Interviewer: The target is bacterial small ribosomal subunit protein bS20: MPHTRSAKKNMRKSHKARLRNRSAKSAMRTAIRKVLASSSPEEATEALRRATSVIDRTAKKGIIHKNTAARYKSRLARIVQNLVQA

The starting nanobody, numbered sequentially like the target, is: QVQLVESGGGMVQPGGSLRLSCAASGFTSDDYYMSWVRRAPGKGPEWVSVIFDDGSTISYADSVEGRFTISRDNAKNTLYLQMNSLKPEDTALYYCARVELTDYDLRQYWGQGTQVTVSS

Folding the sequences together gives this model.
Amino acid sequence: MPHTRSAKKNMRKSHKARLRNRSAKSAMRTAIRKVLASSSPEEATEALRRATSVIDRTAKKGIIHKNTAARYKSRLARIVQNLVQA
Amino acid sequence: QVQLVESGGGMVQPGGSLRLSCAASGFTSDDYYMSWVRRAPGKGPEWVSVIFDDGSTISYADSVEGRFTISRDNAKNTLYLQMNSLKPEDTALYYCARVELTDYDLRQYWGQGTQVTVSS
């Protein structure tokens, strides 16, 4: 059971962090959405470049772990690559 | 494990209609995107339509917009593609795809596909 004083302070900081995390994750989700909605290899490649930038910034802010950012980028790159290779 | 099973394909004459279904189970995330992707003979995959987990964000390829409608029934965990005014160019193997965004990964799942053949 957490300390009452420490738990109250941590809950306020956790709430603020959750709001920032949700906003950053929404921007990242929007960038991923553009990759998934791309209708051509050229559009998908540009959308991937932009999504990669957003993912990297999100990781730099500490909102997601760097290993998670690497996995997101790798998975998206594979999705784009599968479109191009078809 | 996520499982996607497509159905509703078949042979139809030009101008006809078909409704594809994709029954989905085994989900691991509420943060997901679902799509229809088709592969015509001798061609690579083409995104047909996508629907996002909020249901209000929908996109179509230019080649099908106005003729195809993506929808879902959350109670049945089923994705639909209503295809109207079908053309020979719509002949393809149609796949249901799901992308799940988790806190740790982005995972893509595919069904086995259902064949749509539009010919006289």
């Amino acid at each position: 059971m957490p300390h009452t004083r420490s738990a109250k302070k941590n809950m306020r900081k956790s709430h603020k962090a959750r709001l920032r995390n949700r906003s950053a994750k929404s921007a990242m989700r929007t960038a991923i959405r553009k990759v998934l909605a791309s209708s051509s290899p050229e559009e998908a490649t540009e959308a991937l470049r932009r999504a990669t930038s957003v993912i990297d910034r999100t990781a730099k802010k500490g909102i997601i772990h760097k290993n998670t950012a690497a996995r997101y980028k790798s998975r998206l790159a594979r999705i784009v690559q599968n479109l191009v290779q078809a | 494990q996520v499982q996607l099973v497509e159905s509703g394909g078949g042979m139809v004459q030009p101008g006809g209609s078909l409704r594809l279904s994709c029954a989905a189970s085994g989900f691991t995330s509420d943060d997901y995107y679902m799509s229809w992707v088709r592969r015509a003979p001798g061609k690579g995959p083409e995104w047909v339509s996508v629907i996002f987990d909020d249901g209000s964000t929908i996109s179509y390829a230019d080649s099908v917009e106005g003729r195809f409608t993506i929808s879902r029934d959350n109670a049945k965990n089923t994705l639909y593609l209503q295809m109207n005014s079908l053309k020979p160019e719509d002949t393809a193997l149609y796949y249901c795809a799901r992308v799940e965004l988790t806190d740790y990964d982005l995972r893509q799942y595919w069904g086995q596909g259902t064949q749509v053949t539009v010919s006289s």

Designer: Every structure and outcome here is a computed prediction, and none is measured.

Interviewer: Evaluate phenylalanine 52 to tyrosine with leucine 106 to histidine: better binder, worse binder, or equivalent?

Designer: A far worse binder, by prediction. In the nanobody, Phe52 of CDR2 rests against the target's Arg33, while Leu106 of CDR3 nestles among its Ile32, Arg75 and Leu76. The variant has no reliable pose. Polar histidine may suit that greasy patch poorly, but either change could be responsible.

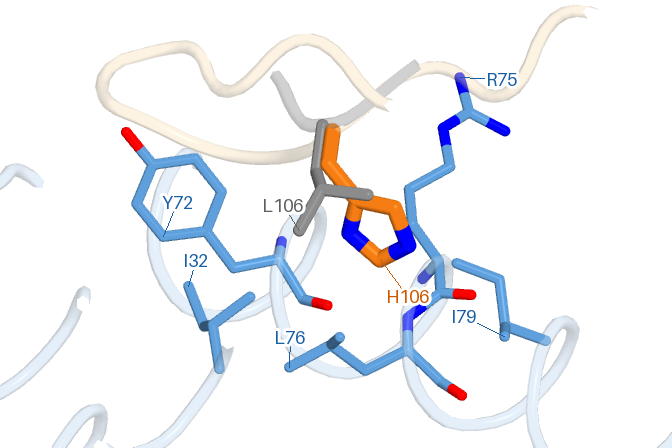
Leucine 106 to histidine, overlaid on the earlier pose, with the old side chain gray, the new orange, and target residues including Ile32, Arg75 and Leu76 blue. These views use one predicted model apiece and draw its polar contacts as dashes; the discussion ignores those that don't recur across predictions.

Interviewer: Weaker or stronger: the binder with threonine 102 to aspartate and leucine 106 to serine?

Designer: Much weaker, as modelled. Thr102 in CDR3 has a backbone hydrogen bond to the target's Tyr72, but the variant cannot be placed with confidence. Small, polar serine would give up most of leucine's packing, though aspartate's charge may also matter.

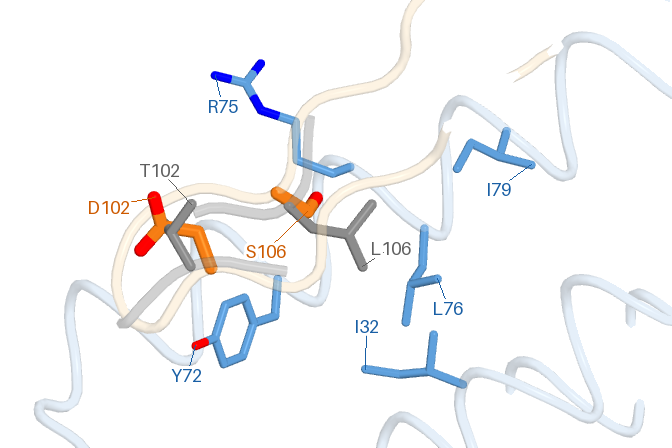
Leucine 106 to serine and threonine 102 to aspartate, overlaid on the earlier pose near target Tyr72, Arg75 and Leu76.

Interviewer: Does tyrosine 32 to isoleucine with leucine 106 to lysine reduce affinity?

Designer: Yes, predicted affinity decreases. The binder's Tyr32, in CDR1, has no consistent contact to lose, so I suspect the cost of burying lysine's charge among hydrophobic target residues. No dependable pose is available to confirm that.

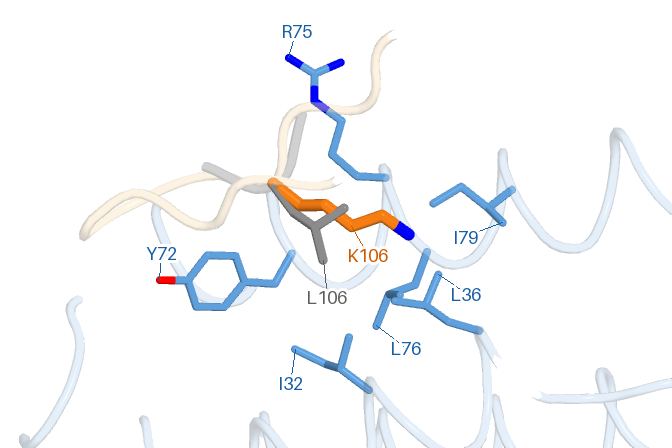
Leucine 106 to lysine, overlaid on the earlier pose near target Ile32, Leu36 and Leu76.

Interviewer: Is tyrosine 33 to phenylalanine with aspartate 105 to glycine better, worse or equivalent?

Designer: Far worse, in the prediction. Tyr33 of CDR1 lies against the target's Ile32 and Leu36. Asp105 of CDR3 touches target Arg71 and forms a salt bridge with Arg75. The changes remove a hydroxyl and a charge, and glycine may loosen the loop. No convincing pose remains, and I cannot separate those effects.

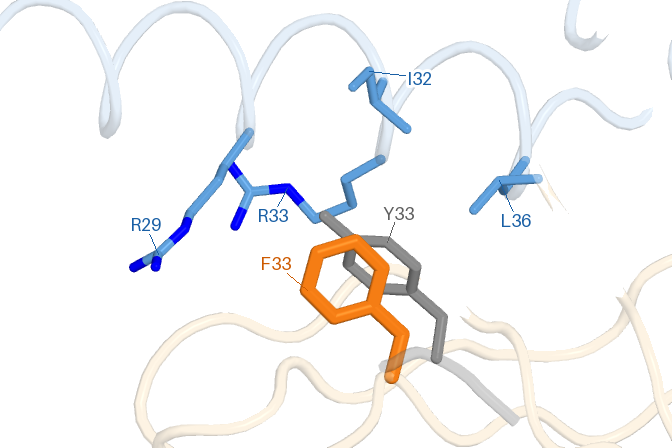
Tyrosine 33 to phenylalanine beside target Ile32, Arg33 and Leu36.

Interviewer: Weaker or stronger with valine 99 to tyrosine?

Designer: Stronger, by prediction, and this becomes the working design. Val99 in CDR3 reaches only the target's Leu36, whereas tyrosine also reaches Ile79. The larger ring plausibly covers more hydrophobic surface, outweighing a lost contact between the binder's Leu106 and target Ile32.

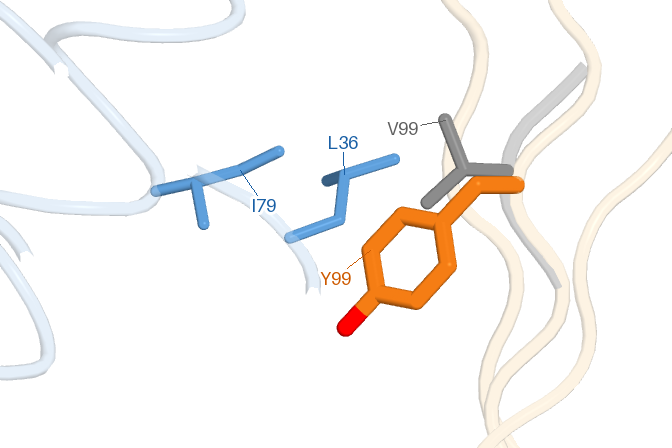
Valine 99 to tyrosine beside target Leu36 and Ile79.

Interviewer: Does phenylalanine 52 to glutamate with aspartate 105 to leucine reduce affinity?

Designer: Yes, computed affinity falls sharply, and the binder's placement becomes uncertain. Glutamate replaces the ring against target Arg33, and leucine cannot keep the salt bridge to target Arg75. Losing that charge pair is a plausible cause, though it isn't isolated here.

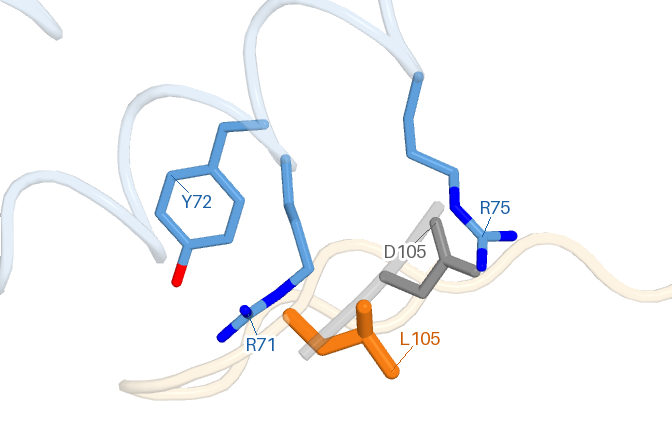
Aspartate 105 to leucine beside target Arg71, Tyr72 and Arg75.

Interviewer: How do you rate tyrosine 99 to lysine with leucine 106 to glutamine?

Designer: As a far worse predicted binder. Between them, the old side chains cover the target's Leu36, Arg75, Leu76 and Ile79. Charged and polar replacements probably match this largely nonpolar surface badly, and the variant finds no trustworthy pose.

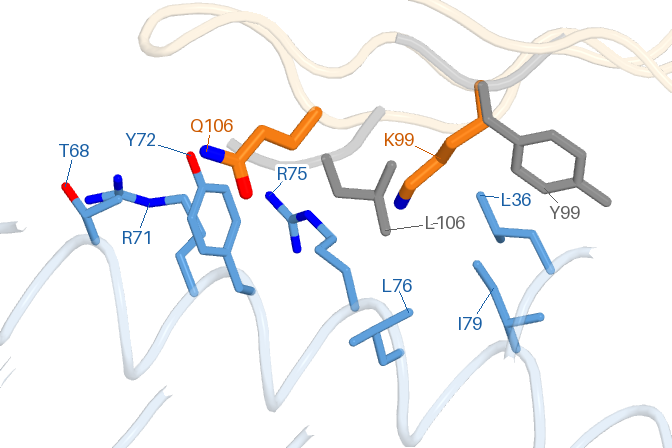
Leucine 106 to glutamine and tyrosine 99 to lysine, overlaid on the earlier pose near target Leu36, Leu76 and Ile79.

Interviewer: Weaker or stronger with tyrosine 104 to aspartate?

Designer: Neither, as modelled, so the working design stays. Both residues hydrogen-bond to target Arg71 through the backbone, which may explain why this CDR3 side chain matters little. The binder's framework Pro45 gains a contact with target Asn82, without evident benefit.

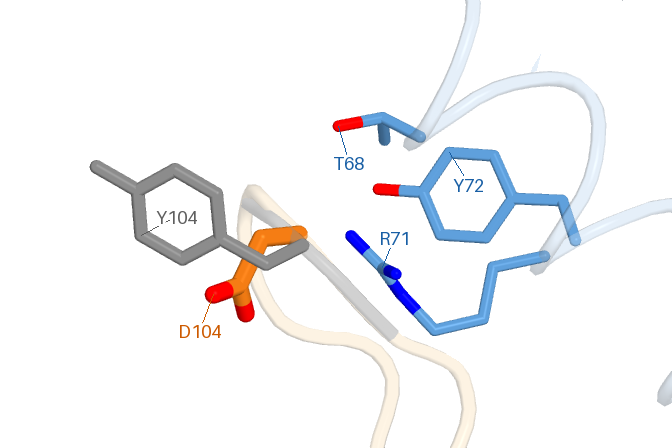
Tyrosine 104 to aspartate beside target Thr68, Arg71 and Tyr72.

Interviewer: Does leucine 101 to methionine with threonine 102 to isoleucine lower affinity?

Designer: Yes, expected affinity drops steeply. In CDR3, Leu101 presses against target Ile32 and Tyr72, next to Thr102's backbone bond to that tyrosine. A more flexible side chain and a bulkier neighbour might disturb this fit, but without a reliable pose that is conjecture.

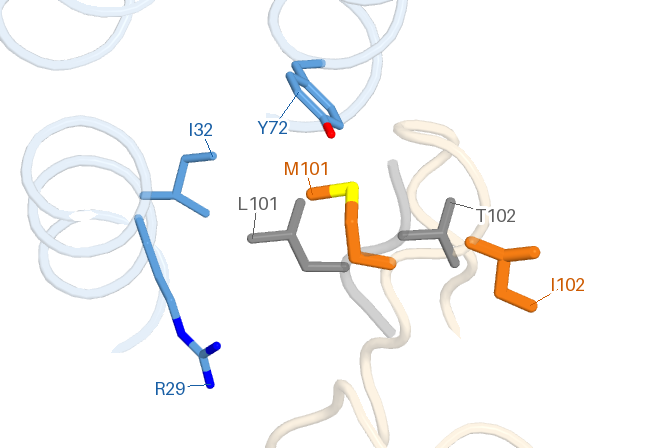
Leucine 101 to methionine and threonine 102 to isoleucine, overlaid on the earlier pose near target Arg29, Ile32 and Tyr72.

Interviewer: Evaluate phenylalanine 52 to asparagine with tyrosine 104 to aspartate.

Designer: A better binder, by prediction, and both changes enter the working design. Asn52 gives up the contact with target Arg33, which now forms a salt bridge with Asp31 of CDR1. The binder's Leu106 gains target Leu36, Pro45 gains Asn82, and position 104 keeps its backbone bond. Since Asp104 alone is neutral, I infer that Asn52 makes the difference, perhaps by freeing the arginine to pair with an acid.

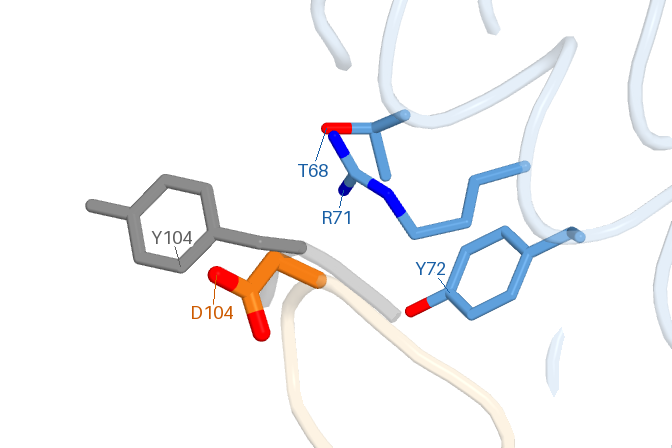
Tyrosine 104 to aspartate, with target Thr68, Arg71 and Tyr72.

Interviewer: Weaker or stronger with leucine 106 to valine?

Designer: Neither, in the prediction, and leucine stays. Valine keeps target Leu36 and Leu76 and adds Tyr72, while losing Ile79 and Arg75, including the backbone bond. A compact, branched hydrophobic residue seems able to find a comparable fit.

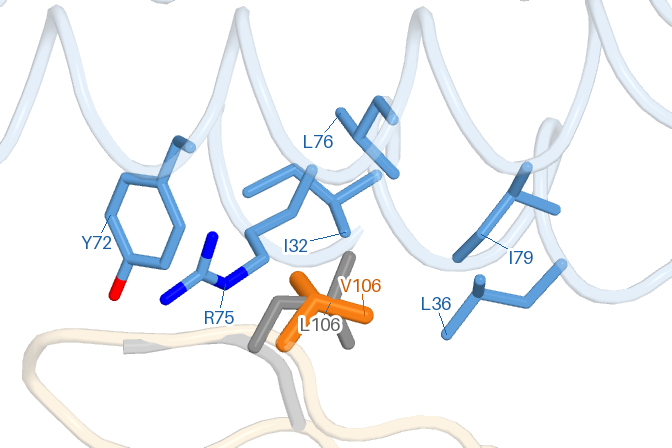
Leucine 106 to valine among target Leu36, Tyr72, Arg75 and Leu76.

Interviewer: Does threonine 57 to serine with aspartate 105 to glutamate reduce affinity?

Designer: Yes, modelled affinity decreases greatly. Position 57 in CDR2 only grazes target Ala37 either way. Glu105 loses both the packing against target Arg71 and the salt bridge to Arg75, and merely brushes Tyr72. That makes it the likelier cause: the charge is unchanged, but an extra methylene may misplace it.

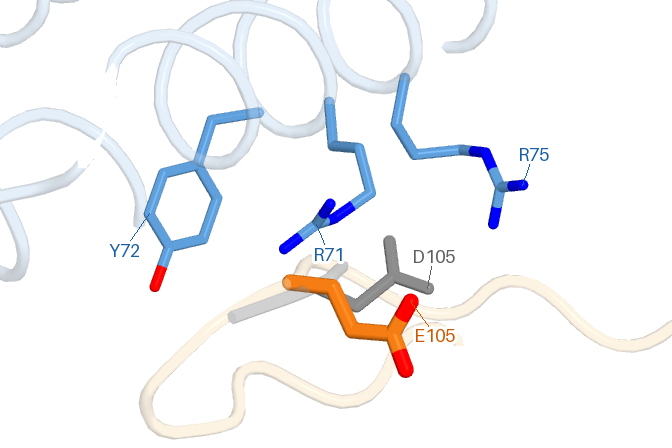
Aspartate 105 to glutamate beside target Arg71, Tyr72 and Arg75.

Interviewer: Better, worse or equivalent: aspartate 31 to glutamate with tyrosine 99 to tryptophan?

Designer: Far worse, as computed. Glu31 keeps the salt bridges to target Arg29 and Arg33, and Trp99 still meets Leu36 and Ile79. The binder's Pro45 loses target Asn82, but that also happens harmlessly with Val106. Both replacements are larger, yet the contacts don't explain the drop.

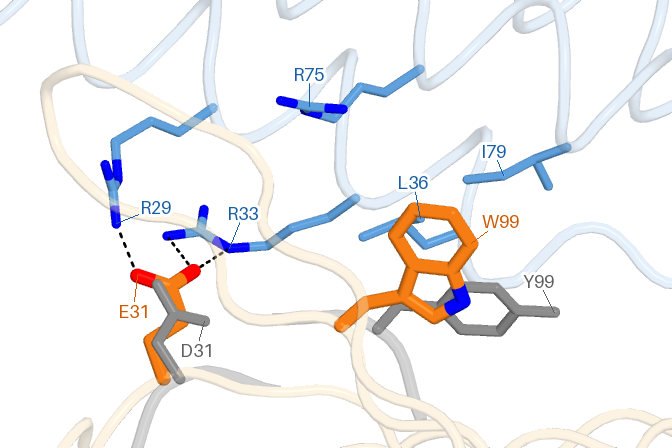
Tyrosine 99 to tryptophan and aspartate 31 to glutamate, with target Arg29, Arg33, Leu36 and Ile79.

Interviewer: Weaker or stronger with valine 50 to phenylalanine and aspartate 105 to glutamate?

Designer: Weaker, by prediction. Val50 in CDR2 touches target Ala37, and phenylalanine adds Arg33 and Leu36. The binder's Gln108 also gains target Arg75. However, Glu105 lacks the salt bridge to Arg75, and the binder's Asp31 loses its bridge to Arg33. Extra packing apparently fails to repay those losses.

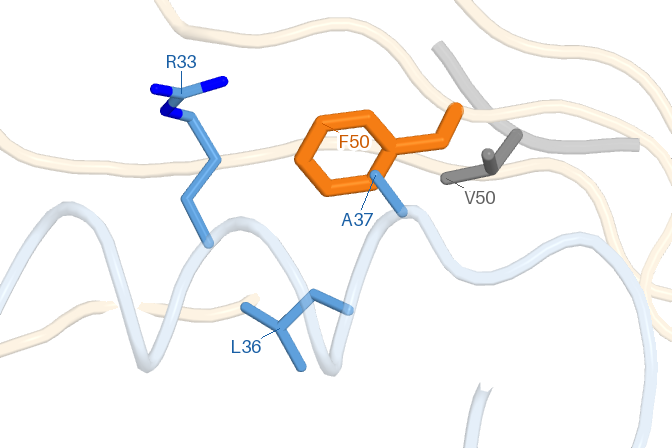
Valine 50 to phenylalanine beside target Arg33, Leu36 and Ala37.

Interviewer: Does leucine 106 to methionine reduce affinity?

Designer: Yes, predicted affinity falls a long way. Methionine retains target Leu36, Arg75, Leu76 and Ile79, along with the backbone bond, and only the framework contact with target Asn82 disappears. The contacts leave this unexplained, though valine's result suggests that compact branching matters.

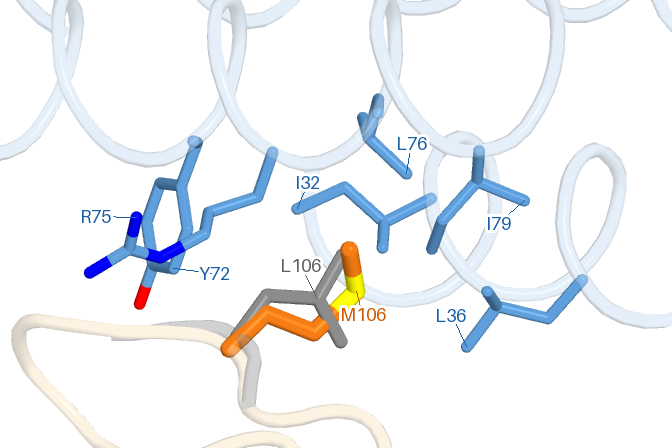
Leucine 106 to methionine among target Leu36, Arg75, Leu76 and Ile79.

Interviewer: Evaluate aspartate 103 to glutamate with leucine 106 to tyrosine.

Designer: A far worse binder, as modelled. In the working design, Asp103 of CDR3 has a salt bridge to target Arg29 and a backbone hydrogen bond to Tyr72. The longer acid could upset that geometry, or tyrosine could crowd leucine's site. The pose is too uncertain to tell.

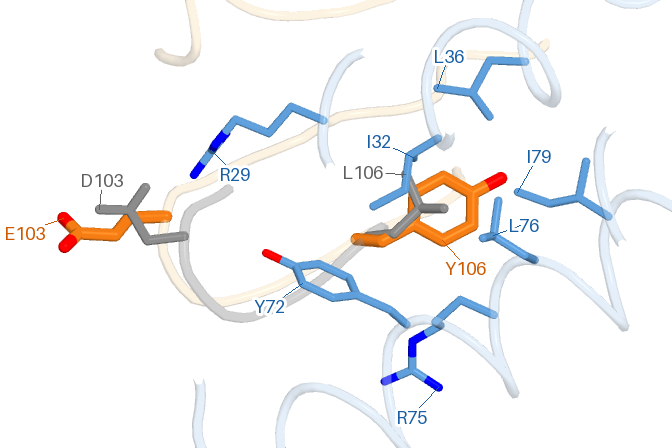
Leucine 106 to tyrosine and aspartate 103 to glutamate, overlaid on the earlier pose near target Arg29, Tyr72 and Leu76.

Interviewer: Weaker or stronger with aspartate 104 to lysine?

Designer: Neither, by prediction, so aspartate stays. The backbone bond to target Arg71 survives the charge reversal. Aromatic, acidic and basic residues all serve here, which suggests that the side chain contributes little.

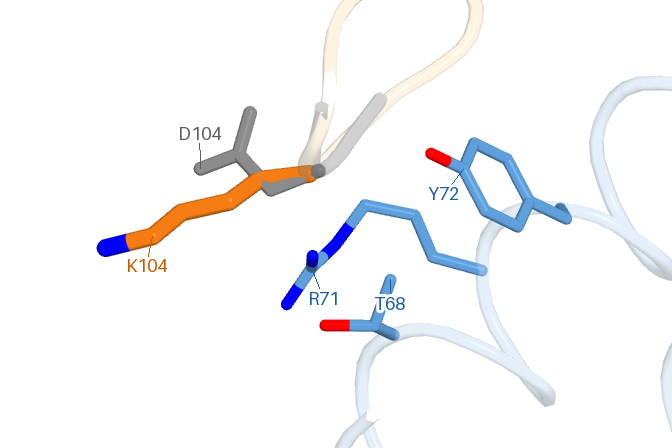
Aspartate 104 to lysine beside target Thr68, Arg71 and Tyr72.

Interviewer: Does tyrosine 33 to tryptophan lower affinity?

Designer: Yes, computed affinity decreases. The binder's Tyr33 now lies against target Arg33, Leu36 and Ala37, and tryptophan meets the same residues. Its larger ring may fit less comfortably, but the contacts show no cause.

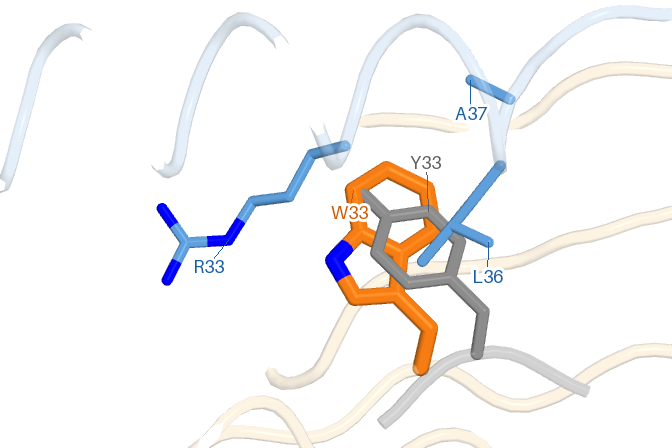
Tyrosine 33 to tryptophan beside target Arg33, Leu36 and Ala37.

Interviewer: Is tyrosine 33 to aspartate better, worse or equivalent?

Designer: Far worse, in the prediction. Asp33 forms salt bridges with target Arg29 and Arg33, but the ring's packing vanishes and the binder shifts. Its Asp31 loses target Arg33, and its framework Pro45 and Trp47 lose Asn82 and Leu83, respectively. New charge pairs seem a poor trade for a ring that helps seat the binder.

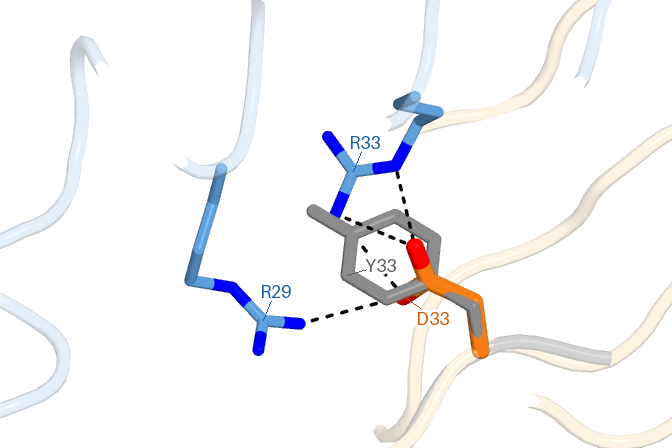
Tyrosine 33 to aspartate near target Arg29 and Arg33, with the old binder overlaid on the new pose.

Interviewer: Which design ranks best overall?

Designer: The working design with valine 99 to tyrosine, phenylalanine 52 to asparagine and tyrosine 104 to aspartate. It is predicted to bind far better than the start, with moderate confidence in its interface.

Its sequence is: QVQLVESGGGMVQPGGSLRLSCAASGFTSDDYYMSWVRRAPGKGPEWVSVINDDGSTISYADSVEGRFTISRDNAKNTLYLQMNSLKPEDTALYYCARYELTDDDLRQYWGQGTQVTVSS

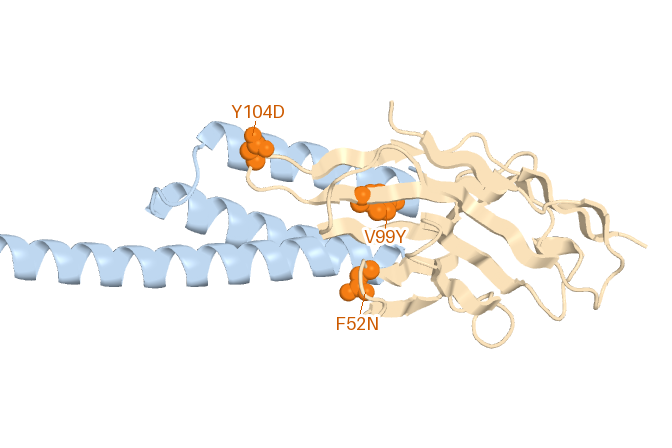
The whole final complex, with the target pale blue, the binder pale orange and the side chains that differ from the start as orange spheres.

Interviewer: What does this target want from a binder?

Designer: The predictions favor closely fitted cover for the hydrophobic face of its helices, around Leu36, Leu76 and Ile79. On the binder, that means tyrosines at 33 and 99 and leucine or valine at 106, with Leu101 and Thr102 kept against target Tyr72.

They also favor short acids facing the surrounding arginines: the binder's Asp31 for Arg29 and Arg33, Asp103 for Arg29, and Asp105 for Arg75. The evidence for these acids, and for 101 and 102, comes from contacts and paired changes, so it is less direct. Asparagine appears preferable to phenylalanine at binder position 52, while 104 tolerates very different side chains.

The predictions discourage methionine at 106 and tryptophan or aspartate at 33. Variants with a polar or aromatic residue at 106, or with glutamate replacing a bridging aspartate, also fare poorly. Keeping charge or hydrophobicity seems insufficient here unless length and shape also fit.